Shaping an antibody against the Staphylococcus aureus protein SAUSA300_0842

The target, the UPF0349 protein SAUSA300_0842: MNPIVEFCLSNMAKGGDYVFNQLENDPDVDVLEYGCLTHCGICSAGLYALVNGDIVEGDSPEELLQNIYAHIKETWIF

The starting antibody Fv: VH: QVQLVQSGAEVKKPGASVKVSCKAFGYTFTSNPIHWVRQAPGQGLEWVGWIITKKGSPNYAQKFQGRVTMTRDTSISTAYMELSRLRSDDTAVYYCARDGEEPRAFDIWGQGTMVTVSS VL: DIQMTQSPSSVSASVGDRVTIACRASESVGLDLNWYQQRPGKAPQLLIYAASTLQSGVPSRFSGSGSGTDFTLTINSLQPEDFATYYCQQADSYPYTFGGGTKLEIK

In silico complex, binder last:
């Protein structure tokens, strides 16, 4: 089973779309987009995604992508 | 209109397999996962698993691991669930349901497919 | 797996009554709790999502509340079409799981 990374619509507009597109090209990761992930406080404050339900943040799209892969490496069974 | 249309009722013997189809209309099939939920006569709802339709990545409830296969054909906007080594307690209505945009709820359901397993 | 427990399993009520149905999760699901209505012989229909948000077209006599582990569906002023089975479902973590259902019967 692939790790699942989830984005909200407002996060996509803040540069999350770059991260989404990079992950979509990775056959070992599944990405989904929802209108709201019930984390609206974080969504309005900065860039984040949910990685198997865990909040992962970044100060830039590139940092978010790095942090997502780091989280997967730390927590996922290969 | 947005809808999911399932294949017709099936009667099977124990030990056989069944493959149920779920064709999507009115939306971009690859944008939303498809879930499979079953309901034995007089019983509640039981989640069987789901498939992320974009990449074809399934996830199964542990109870069905090894007996269920979920696939899709994006060219005809159709999801499939195949259940093997059927037992009489697999008799149920099998539903497909779309994982909606807000917020991970099953907003569109197919009409259901009755699968009867009897000797 | 997160286990969902509904209570009561059935309830008898009259048209015009107020009914409350409880749903409890074995661990926190935040606000990721949905409610479905299933009329006899029909597929379930989404009623409430995100614990308290009504799906489009759902009458305002339905309301949902709760967060974390304890959730409530309330039906004010029951109508004849409300006699059905209601299911809660958590959408916090895979596998998604349903409560056992609550059958709402006419008196």
């Amino acid at each position: 089973m692939n790790p699942i990374v989830e984005f909200c619509l407002s996060n996509m507009a803040k540069g999350g779309d770059y991260v989404f597109n990079q992950l979509e090209n990775d056959p070992d990761v599944d990405v989904l987009e929802y209108g709201c992930l019930t984390h609206c406080g974080i969504c309005s404050a900065g860039l984040y995604a949910l990685v198997n339900g865990d909040i992962v943040e970044g100060d830039s799209p590139e940092e978010l992508l790095q942090n997502i892969y780091a989280h997967i490496k730390e927590t996922w069974i290969f | 209109q947005v809808q999911l249309v399932q294949s017709g009722a099936e009667v099977k013997k124990p030990g056989a397999s069944v493959k149920v189809s779920c064709k999507a209309f009115g939306y971009t099939f690859t944008s939303n996962p498809i879930h499979w939920v079953r309901q034995a006569p007089g019983q509640g709802l039981e989640w069987v698993g789901w498939i992320i339709t974009k990449k074809g990545s399934p996830n199964y409830a542990q109870k069905f691991q090894g007996r269920v296969t979920m696939t899709r054909d994006t060219s005809i906007s159709t999801a499939y669930m195949e259940l093997s080594r059927l037992r009489s307690d697999d008799t149920a209505v099998y539903y497909c349901a779309r994982d909606g945009e807000e917020p991970r709820a099953f907003d569109i359901w197919g009409q259901g497919t009755m699968v009867t397993v009897s000797s | 797996d997160i286990q969902m427990t509904q209570s009561p399993s059935s309830v008898s009520a009259s048209v015009g009554d107020r009914v409350t149905i409880a749903c409890r999760a074995s661990e926190s699901v935040g606000l990721d709790l949905n409610w479905y209505q299933q009329r006899p012989g029909k597929a379930p229909q989404l009623l409430i999502y995100a614990a308290s948000t009504l799906q489009s077209g759902v009458p305002s006599r339905f309301s949902g509340s709760g967060s974390g582990t304890d959730f409530t569906l309330t039906i004010n002023s029951l109508q004849p079409e409300d006699f059905a089975t209601y299911y809660c479902q958590q959408a916090d973590s895979y596998p998604y799981t349903f409560g056992g259902g609550t059958k709402l019967e006419i008196k």

The site spans target strand residues I4, E6, D30 and L32 to Y34, helix residues L23 and E24, and nearby loops, including G35 to T38. Target residues have no prefix, while H: and L: mark the antibody's heavy and light chains, each numbered sequentially. Every structure and binding outcome here is computed, not measured.

At the start, CDR-H1 and CDR-H2 cover L32, with CDR-H2 also reaching I4, D30 and the helix. CDR-H3 meets E6, Y34 and G35, and the light chain touches I4 and T38. This design is our first running best.

Is complex formation predicted to be favoured or disfavoured by H:K54→N/H:E101→L/H:R104→Y?

Result: Neither, so the start stays. In CDR-H3, leucine keeps the backbone hydrogen bond to G35 and leans on Y34, while tyrosine replaces a salt bridge to E6 with a hydrogen bond. H:54 in CDR-H2 only grazes E24 either way. Gains and losses may cancel.

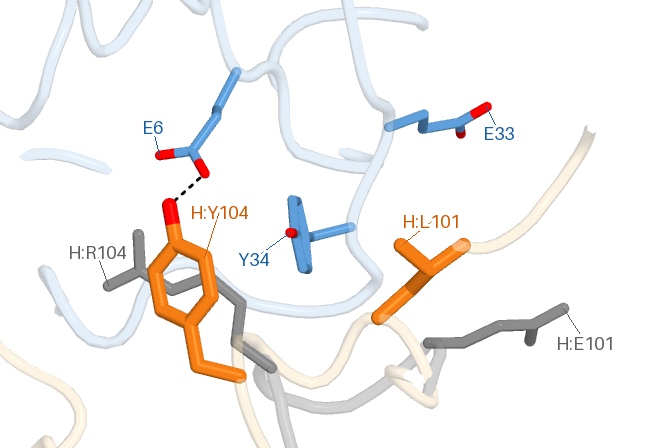
H:E101→L/H:R104→Y near E6, E33 and Y34, with old side chains gray, new ones orange and target residues blue. Throughout, dashed lines are the polar contacts of just the one model drawn; the text counts only contacts that most of the models share.

What does H:E101→S do to predicted affinity?

Result: Leaves it about the same, and the swap is not kept. Serine makes the same backbone bond to G35 as glutamate. That bond needs no side-chain atoms, which may explain the tolerance.

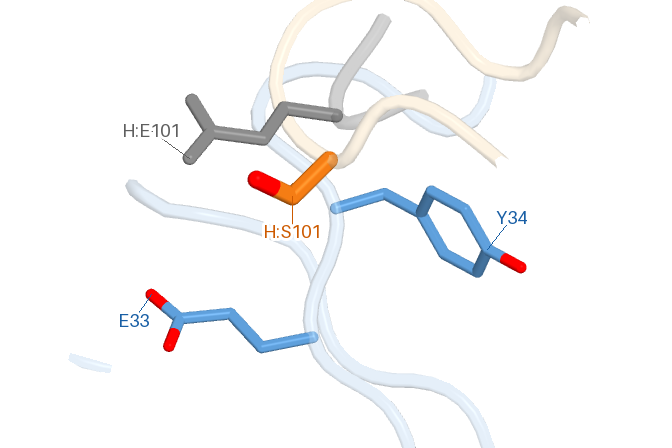
H:E101→S beside E33 and Y34.

True or false: compared with the running best, H:K55→W/H:P58→Q/H:E102→N changes predicted binding very little.

Result: False; it deteriorates sharply. H:K55 in CDR-H2 normally hydrogen bonds to the backbone of L23, E24, D26 and V29, whereas H:P58 and H:E102 hardly reach the target. Lysine's charged tip suits the exposed carbonyls at a helix end, so its loss is the likeliest cause, but this variant cannot be placed reliably.

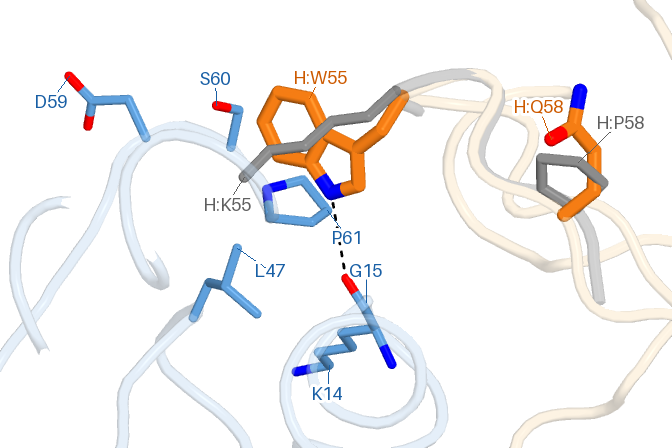
H:K55→W/H:P58→Q with K14, G15, L47, D59, S60 and P61, the old binder overlaid on the new pose.

Does H:S57→T/H:D99→N/H:E101→S/L:Y94→M favour or disfavour the modelled complex?

Result: Neither, and the start remains. Threonine in CDR-H2 keeps the D30 hydrogen bond and adds packing against N2 and D30, while H:S101 still holds G35. Perhaps offsetting the gain, H:N99 nearly lets go of Y34, as L:M94 in CDR-L3 does of I4.

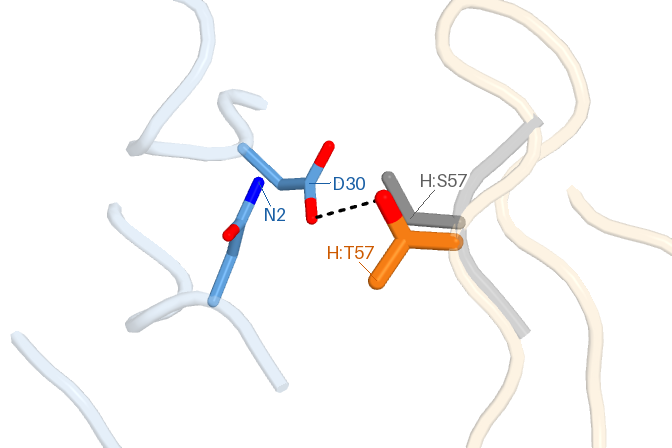
H:S57→T beside N2 and D30.

What does H:D99→N alone do to expected affinity?

Result: Reduces it. This CDR-H3 residue still hydrogen bonds to Y34 but stops packing against it. A neutral amide may be a poorer partner for the tyrosine than a charged carboxylate.

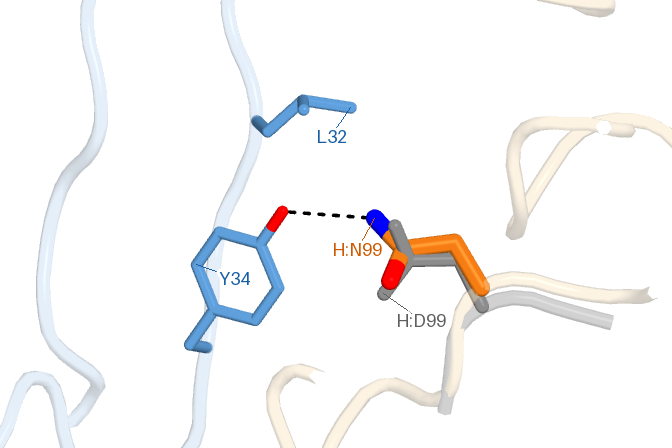
H:D99→N beside L32 and Y34.

True or false: H:E102→Y makes little difference to computed binding.

Result: False; it improves, giving a new running best. Glutamate at this CDR-H3 position only brushes G35 and C36. Tyrosine packs against T38 and hydrogen bonds to it, so its ring and hydroxyl plausibly give a better hold on the target loop.

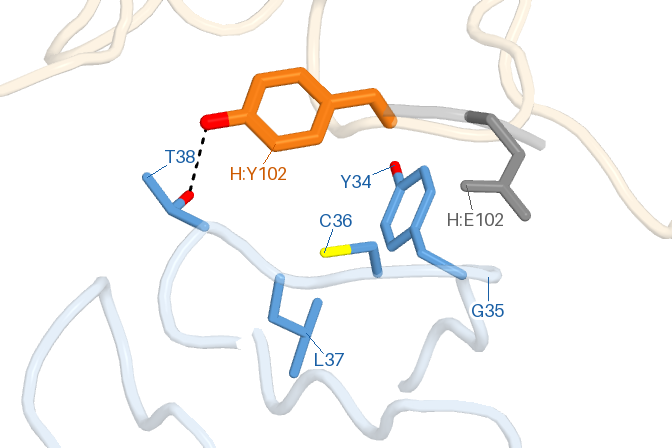
H:E102→Y along Y34, G35, C36, L37 and T38.

Is the predicted complex favoured or disfavoured by H:D99→N/H:P103→A/H:F106→I/L:Y94→M?

Result: Favoured, and all these swaps join H:Y102 in the running best. H:99 and H:103 lose packing against Y34, L:94 leaves M1, and H:106 has no lasting contact before or after. However, the H:Y102 backbone now bonds to those of G35 and C36, and H:K54 gains a salt bridge to E24. Removing the rigid proline may let CDR-H3 align with the target loop, though no variant isolates that swap.

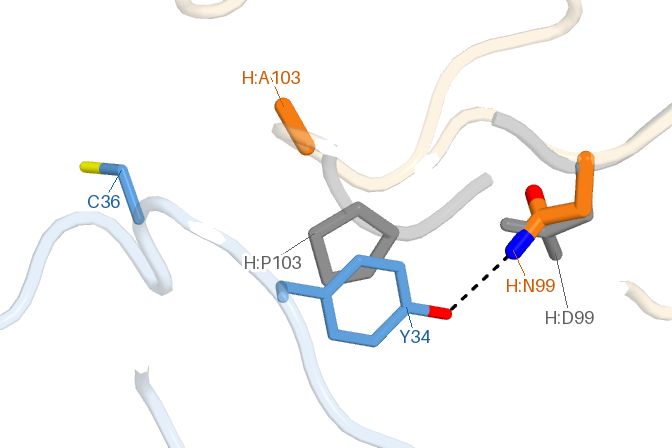
H:P103→A/H:D99→N near Y34 and C36, the old binder overlaid on the new pose.

How does predicted affinity respond to H:S57→K/H:N59→V/H:R104→L/L:M94→Y?

Result: It falls steeply. The swaps remove the serine that bonds to D30, the asparagine lying against M1 and the arginine paired with E6. Leucine cannot replace that charge pair, but without a trustworthy pose the cause stays uncertain.

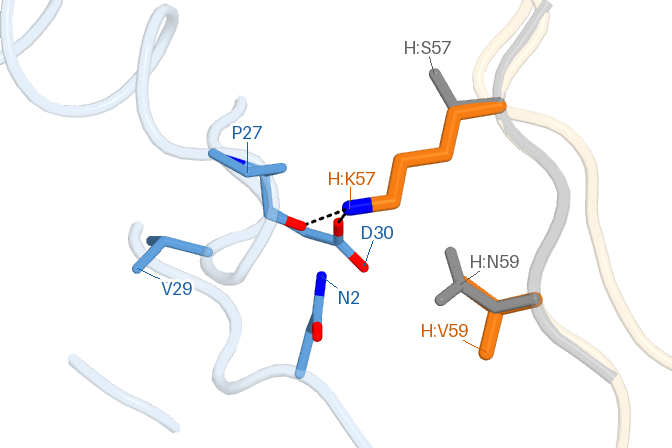
H:S57→K/H:N59→V with N2, P27, V29 and D30, the old binder overlaid on the new pose.

True or false: H:N99→D/H:E101→S/H:Y102→E leaves modelled binding much as it is.

Result: False; it improves, and this becomes the running best. Aspartate regains packing against Y34, consistent with its earlier edge over asparagine. H:S101 keeps its backbone bond to G35, and H:E102 keeps those to G35 and C36. With the backbone making these contacts, the tyrosine ring may no longer be needed.

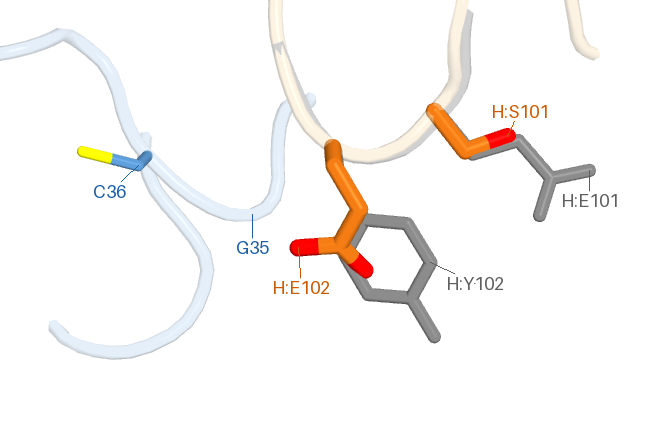
H:Y102→E/H:E101→S beside G35 and C36.

Is H:P33→L expected to favour or disfavour complex formation?

Result: Disfavour it, strongly. Leucine in CDR-H1 touches L32 as proline does, but H:W50 and H:I52 both lose their packing there. The larger side chain probably crowds its neighbours off this hydrophobic spot.

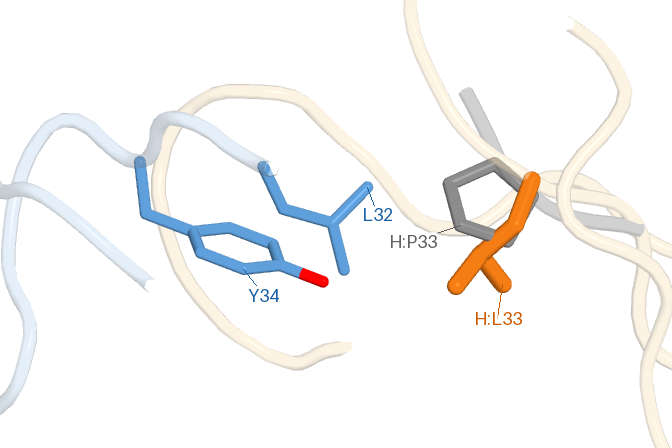
H:P33→L beside L32 and Y34.

What does H:A105→S/H:I106→M/L:T53→S/L:M94→Y do to computed affinity?

Result: Reduces it. The swapped CDR-H3 and CDR-L2 positions make no persistent target contact, L:Y94 settles against I4, and the E24 salt bridge passes from H:K54 to H:K55. These contacts do not clearly explain the decline.

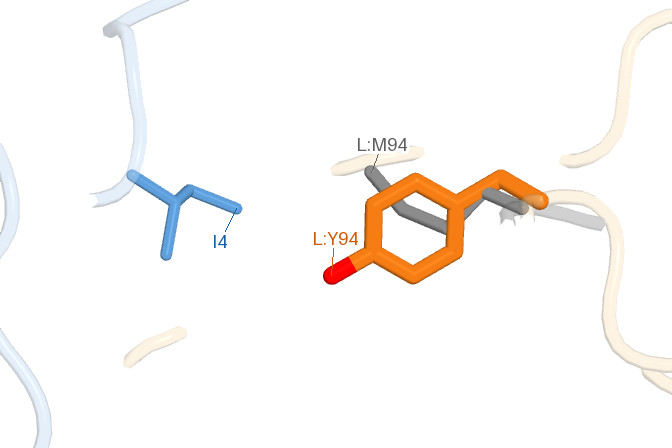
L:M94→Y beside I4.

True or false: H:I52→Y/H:K54→R/H:S101→M/H:E102→V hardly alters predicted binding.

Result: False; it deteriorates greatly. In CDR-H2, tyrosine trades I4 packing for a bond to the V31 backbone, and arginine keeps the E24 salt bridge. Methionine adds contact with L32 and Y34, but valine loses the backbone bonds to G35 and C36. H:D99 also releases Y34, and H:W50 leaves L32. The losses seem to outweigh the added packing.

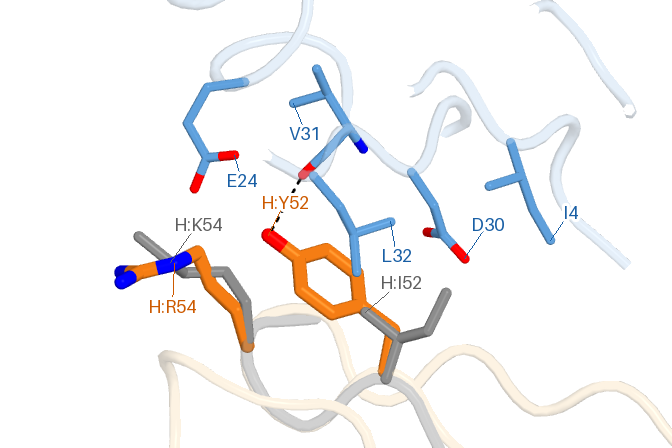
H:I52→Y/H:K54→R with I4, E24, D30, V31 and L32.

Is the modelled complex favoured or disfavoured by H:S57→T/H:A103→V/H:R104→N?

Result: Disfavoured. Threonine adds packing against N2 and D30, and valine against C36. Asparagine stays on Y34 but gives up the E6 salt bridge, and the bridge from H:K54 to E24 also disappears. The missing charge pairs are a likely cause.

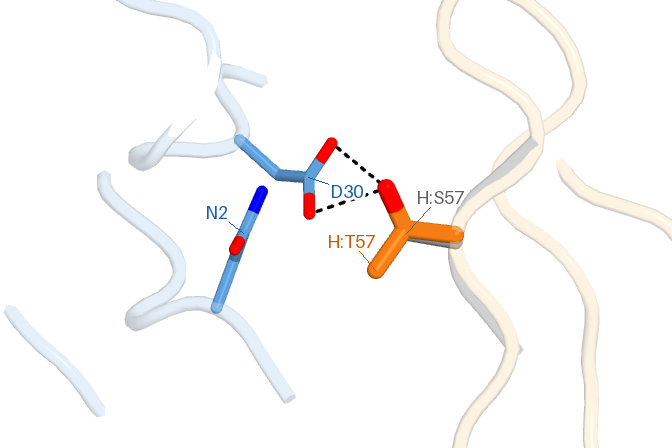
H:S57→T next to N2 and D30.

What happens to predicted affinity with H:P33→V/H:S101→K/H:R104→H?

Result: It drops. Valine still meets L32 and lysine adds contact with Y34, but histidine, shorter than arginine and mostly neutral, offers E6 only a hydrogen bond. H:K55 also loses its bond to L23, and H:E102 its backbone bond to G35, so the blame may be shared.

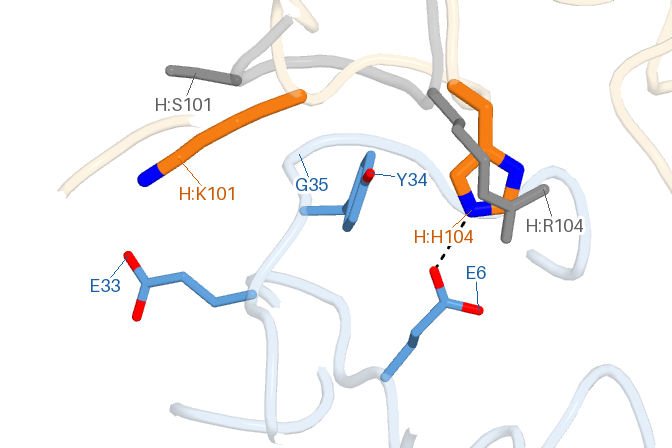
H:S101→K/H:R104→H with E6, E33, Y34 and G35.

True or false: H:E102→V alone changes expected binding very little.

Result: False; it deteriorates severely. Valine touches L37 but forfeits the backbone bonds to G35 and C36, while H:D99 and H:R104 come off Y34. Unlike glutamate and tyrosine, valine branches right next to the backbone, which may hinder the loop shape these contacts need.

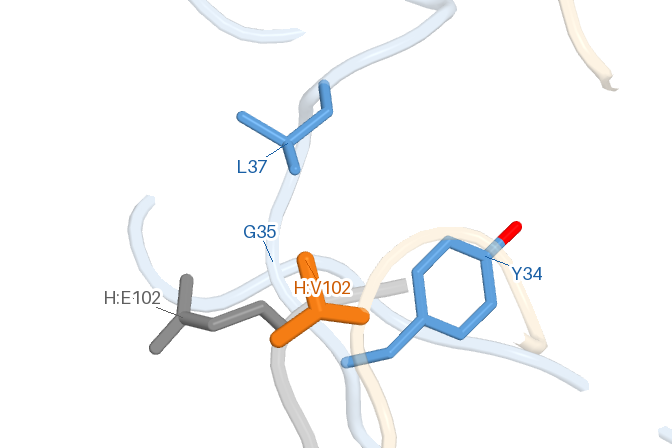
H:E102→V near Y34, G35 and L37.

Does H:P33→V/H:E102→I/H:R104→Y favour or disfavour the computed complex?

Result: Disfavours it heavily. Isoleucine, branched like valine, also loses the backbone bonds at H:102, although H:A103 picks one up with C36. Tyrosine contacts E6, Y34 and L37 without a salt bridge, and H:V33 stays on L32 as H:W50 slips off. This fits the branching explanation without isolating it.

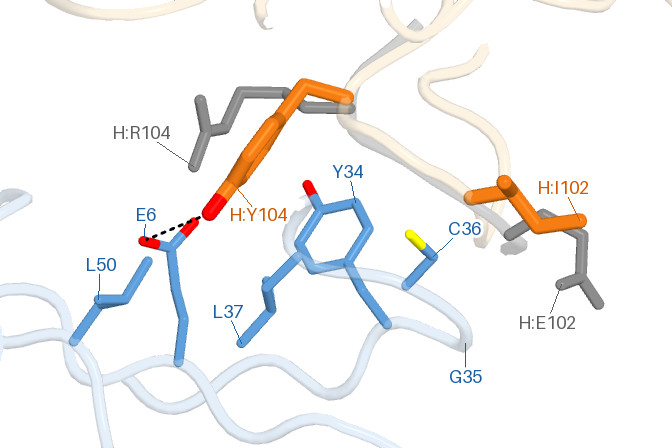
H:R104→Y/H:E102→I with E6, Y34, G35, C36, L37 and L50.

What does H:K54→W/H:S101→Y/H:A103→M do to modelled affinity?

Result: Reduces it greatly. The pose shifts, with tryptophan on L32 in place of lysine's bridge to E24. Tyrosine lies along L32 to Y34, bonding to the backbone of E33 instead of G35, and methionine finds no stable partner. H:P33 and H:I52 lose L32, suggesting that the bulky newcomers displace the original fit.

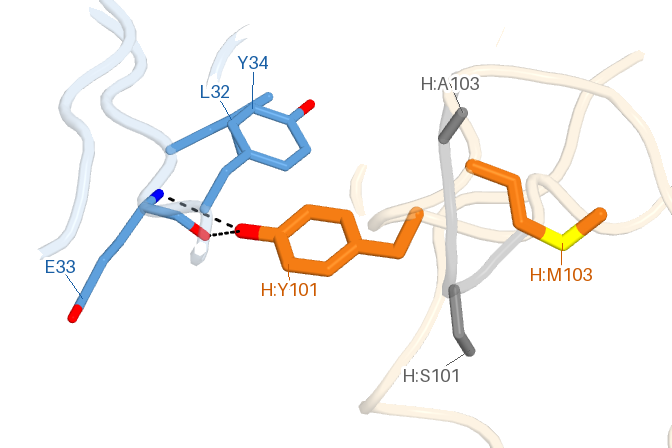
H:S101→Y/H:A103→M with L32, E33 and Y34, the old binder overlaid on the new pose.

The best design overall comes from the ninth variant and differs from the start by H:E101→S/H:P103→A/H:F106→I/L:Y94→M. It is predicted to bind far better than the start, with moderate confidence in the modelled interface.

Its sequence: VH: QVQLVQSGAEVKKPGASVKVSCKAFGYTFTSNPIHWVRQAPGQGLEWVGWIITKKGSPNYAQKFQGRVTMTRDTSISTAYMELSRLRSDDTAVYYCARDGSEARAIDIWGQGTMVTVSS VL: DIQMTQSPSSVSASVGDRVTIACRASESVGLDLNWYQQRPGKAPQLLIYAASTLQSGVPSRFSGSGSGTDFTLTINSLQPEDFATYYCQQADSMPYTFGGGTKLEIK

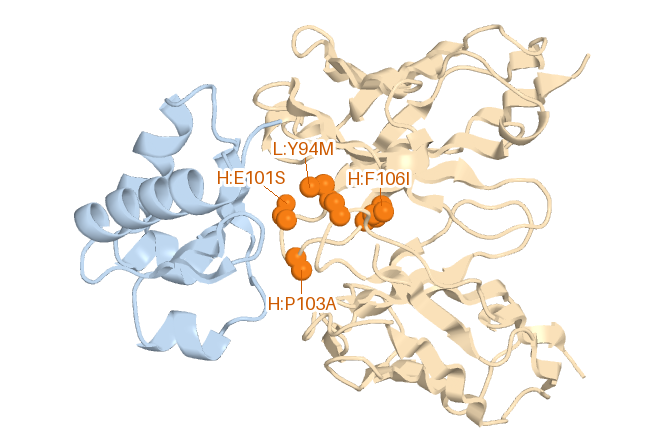
The final complex, with the target pale blue, the binder pale orange and side chains that differ from the start as orange spheres.

The predictions favour a snug hydrophobic cluster of H:P33, H:W50 and H:I52 around L32, ringed by polar partners. These are positive side chains at H:54 for E24, H:55 for the helix-end backbone and H:104 for E6, a small hydroxyl at H:57 for D30, and aspartate at H:99 for Y34. On the light chain, L:L31 and L:D32 hold T38.

They also favour a CDR-H3 whose backbone pairs with G35 and C36. Serine suffices at H:101, glutamate or tyrosine works at H:102, and alanine at H:103 accompanies the best fit. They argue against valine or isoleucine at H:102, extra bulk around L32 and, less certainly because other swaps come along, giving up the charge at H:55 or H:104.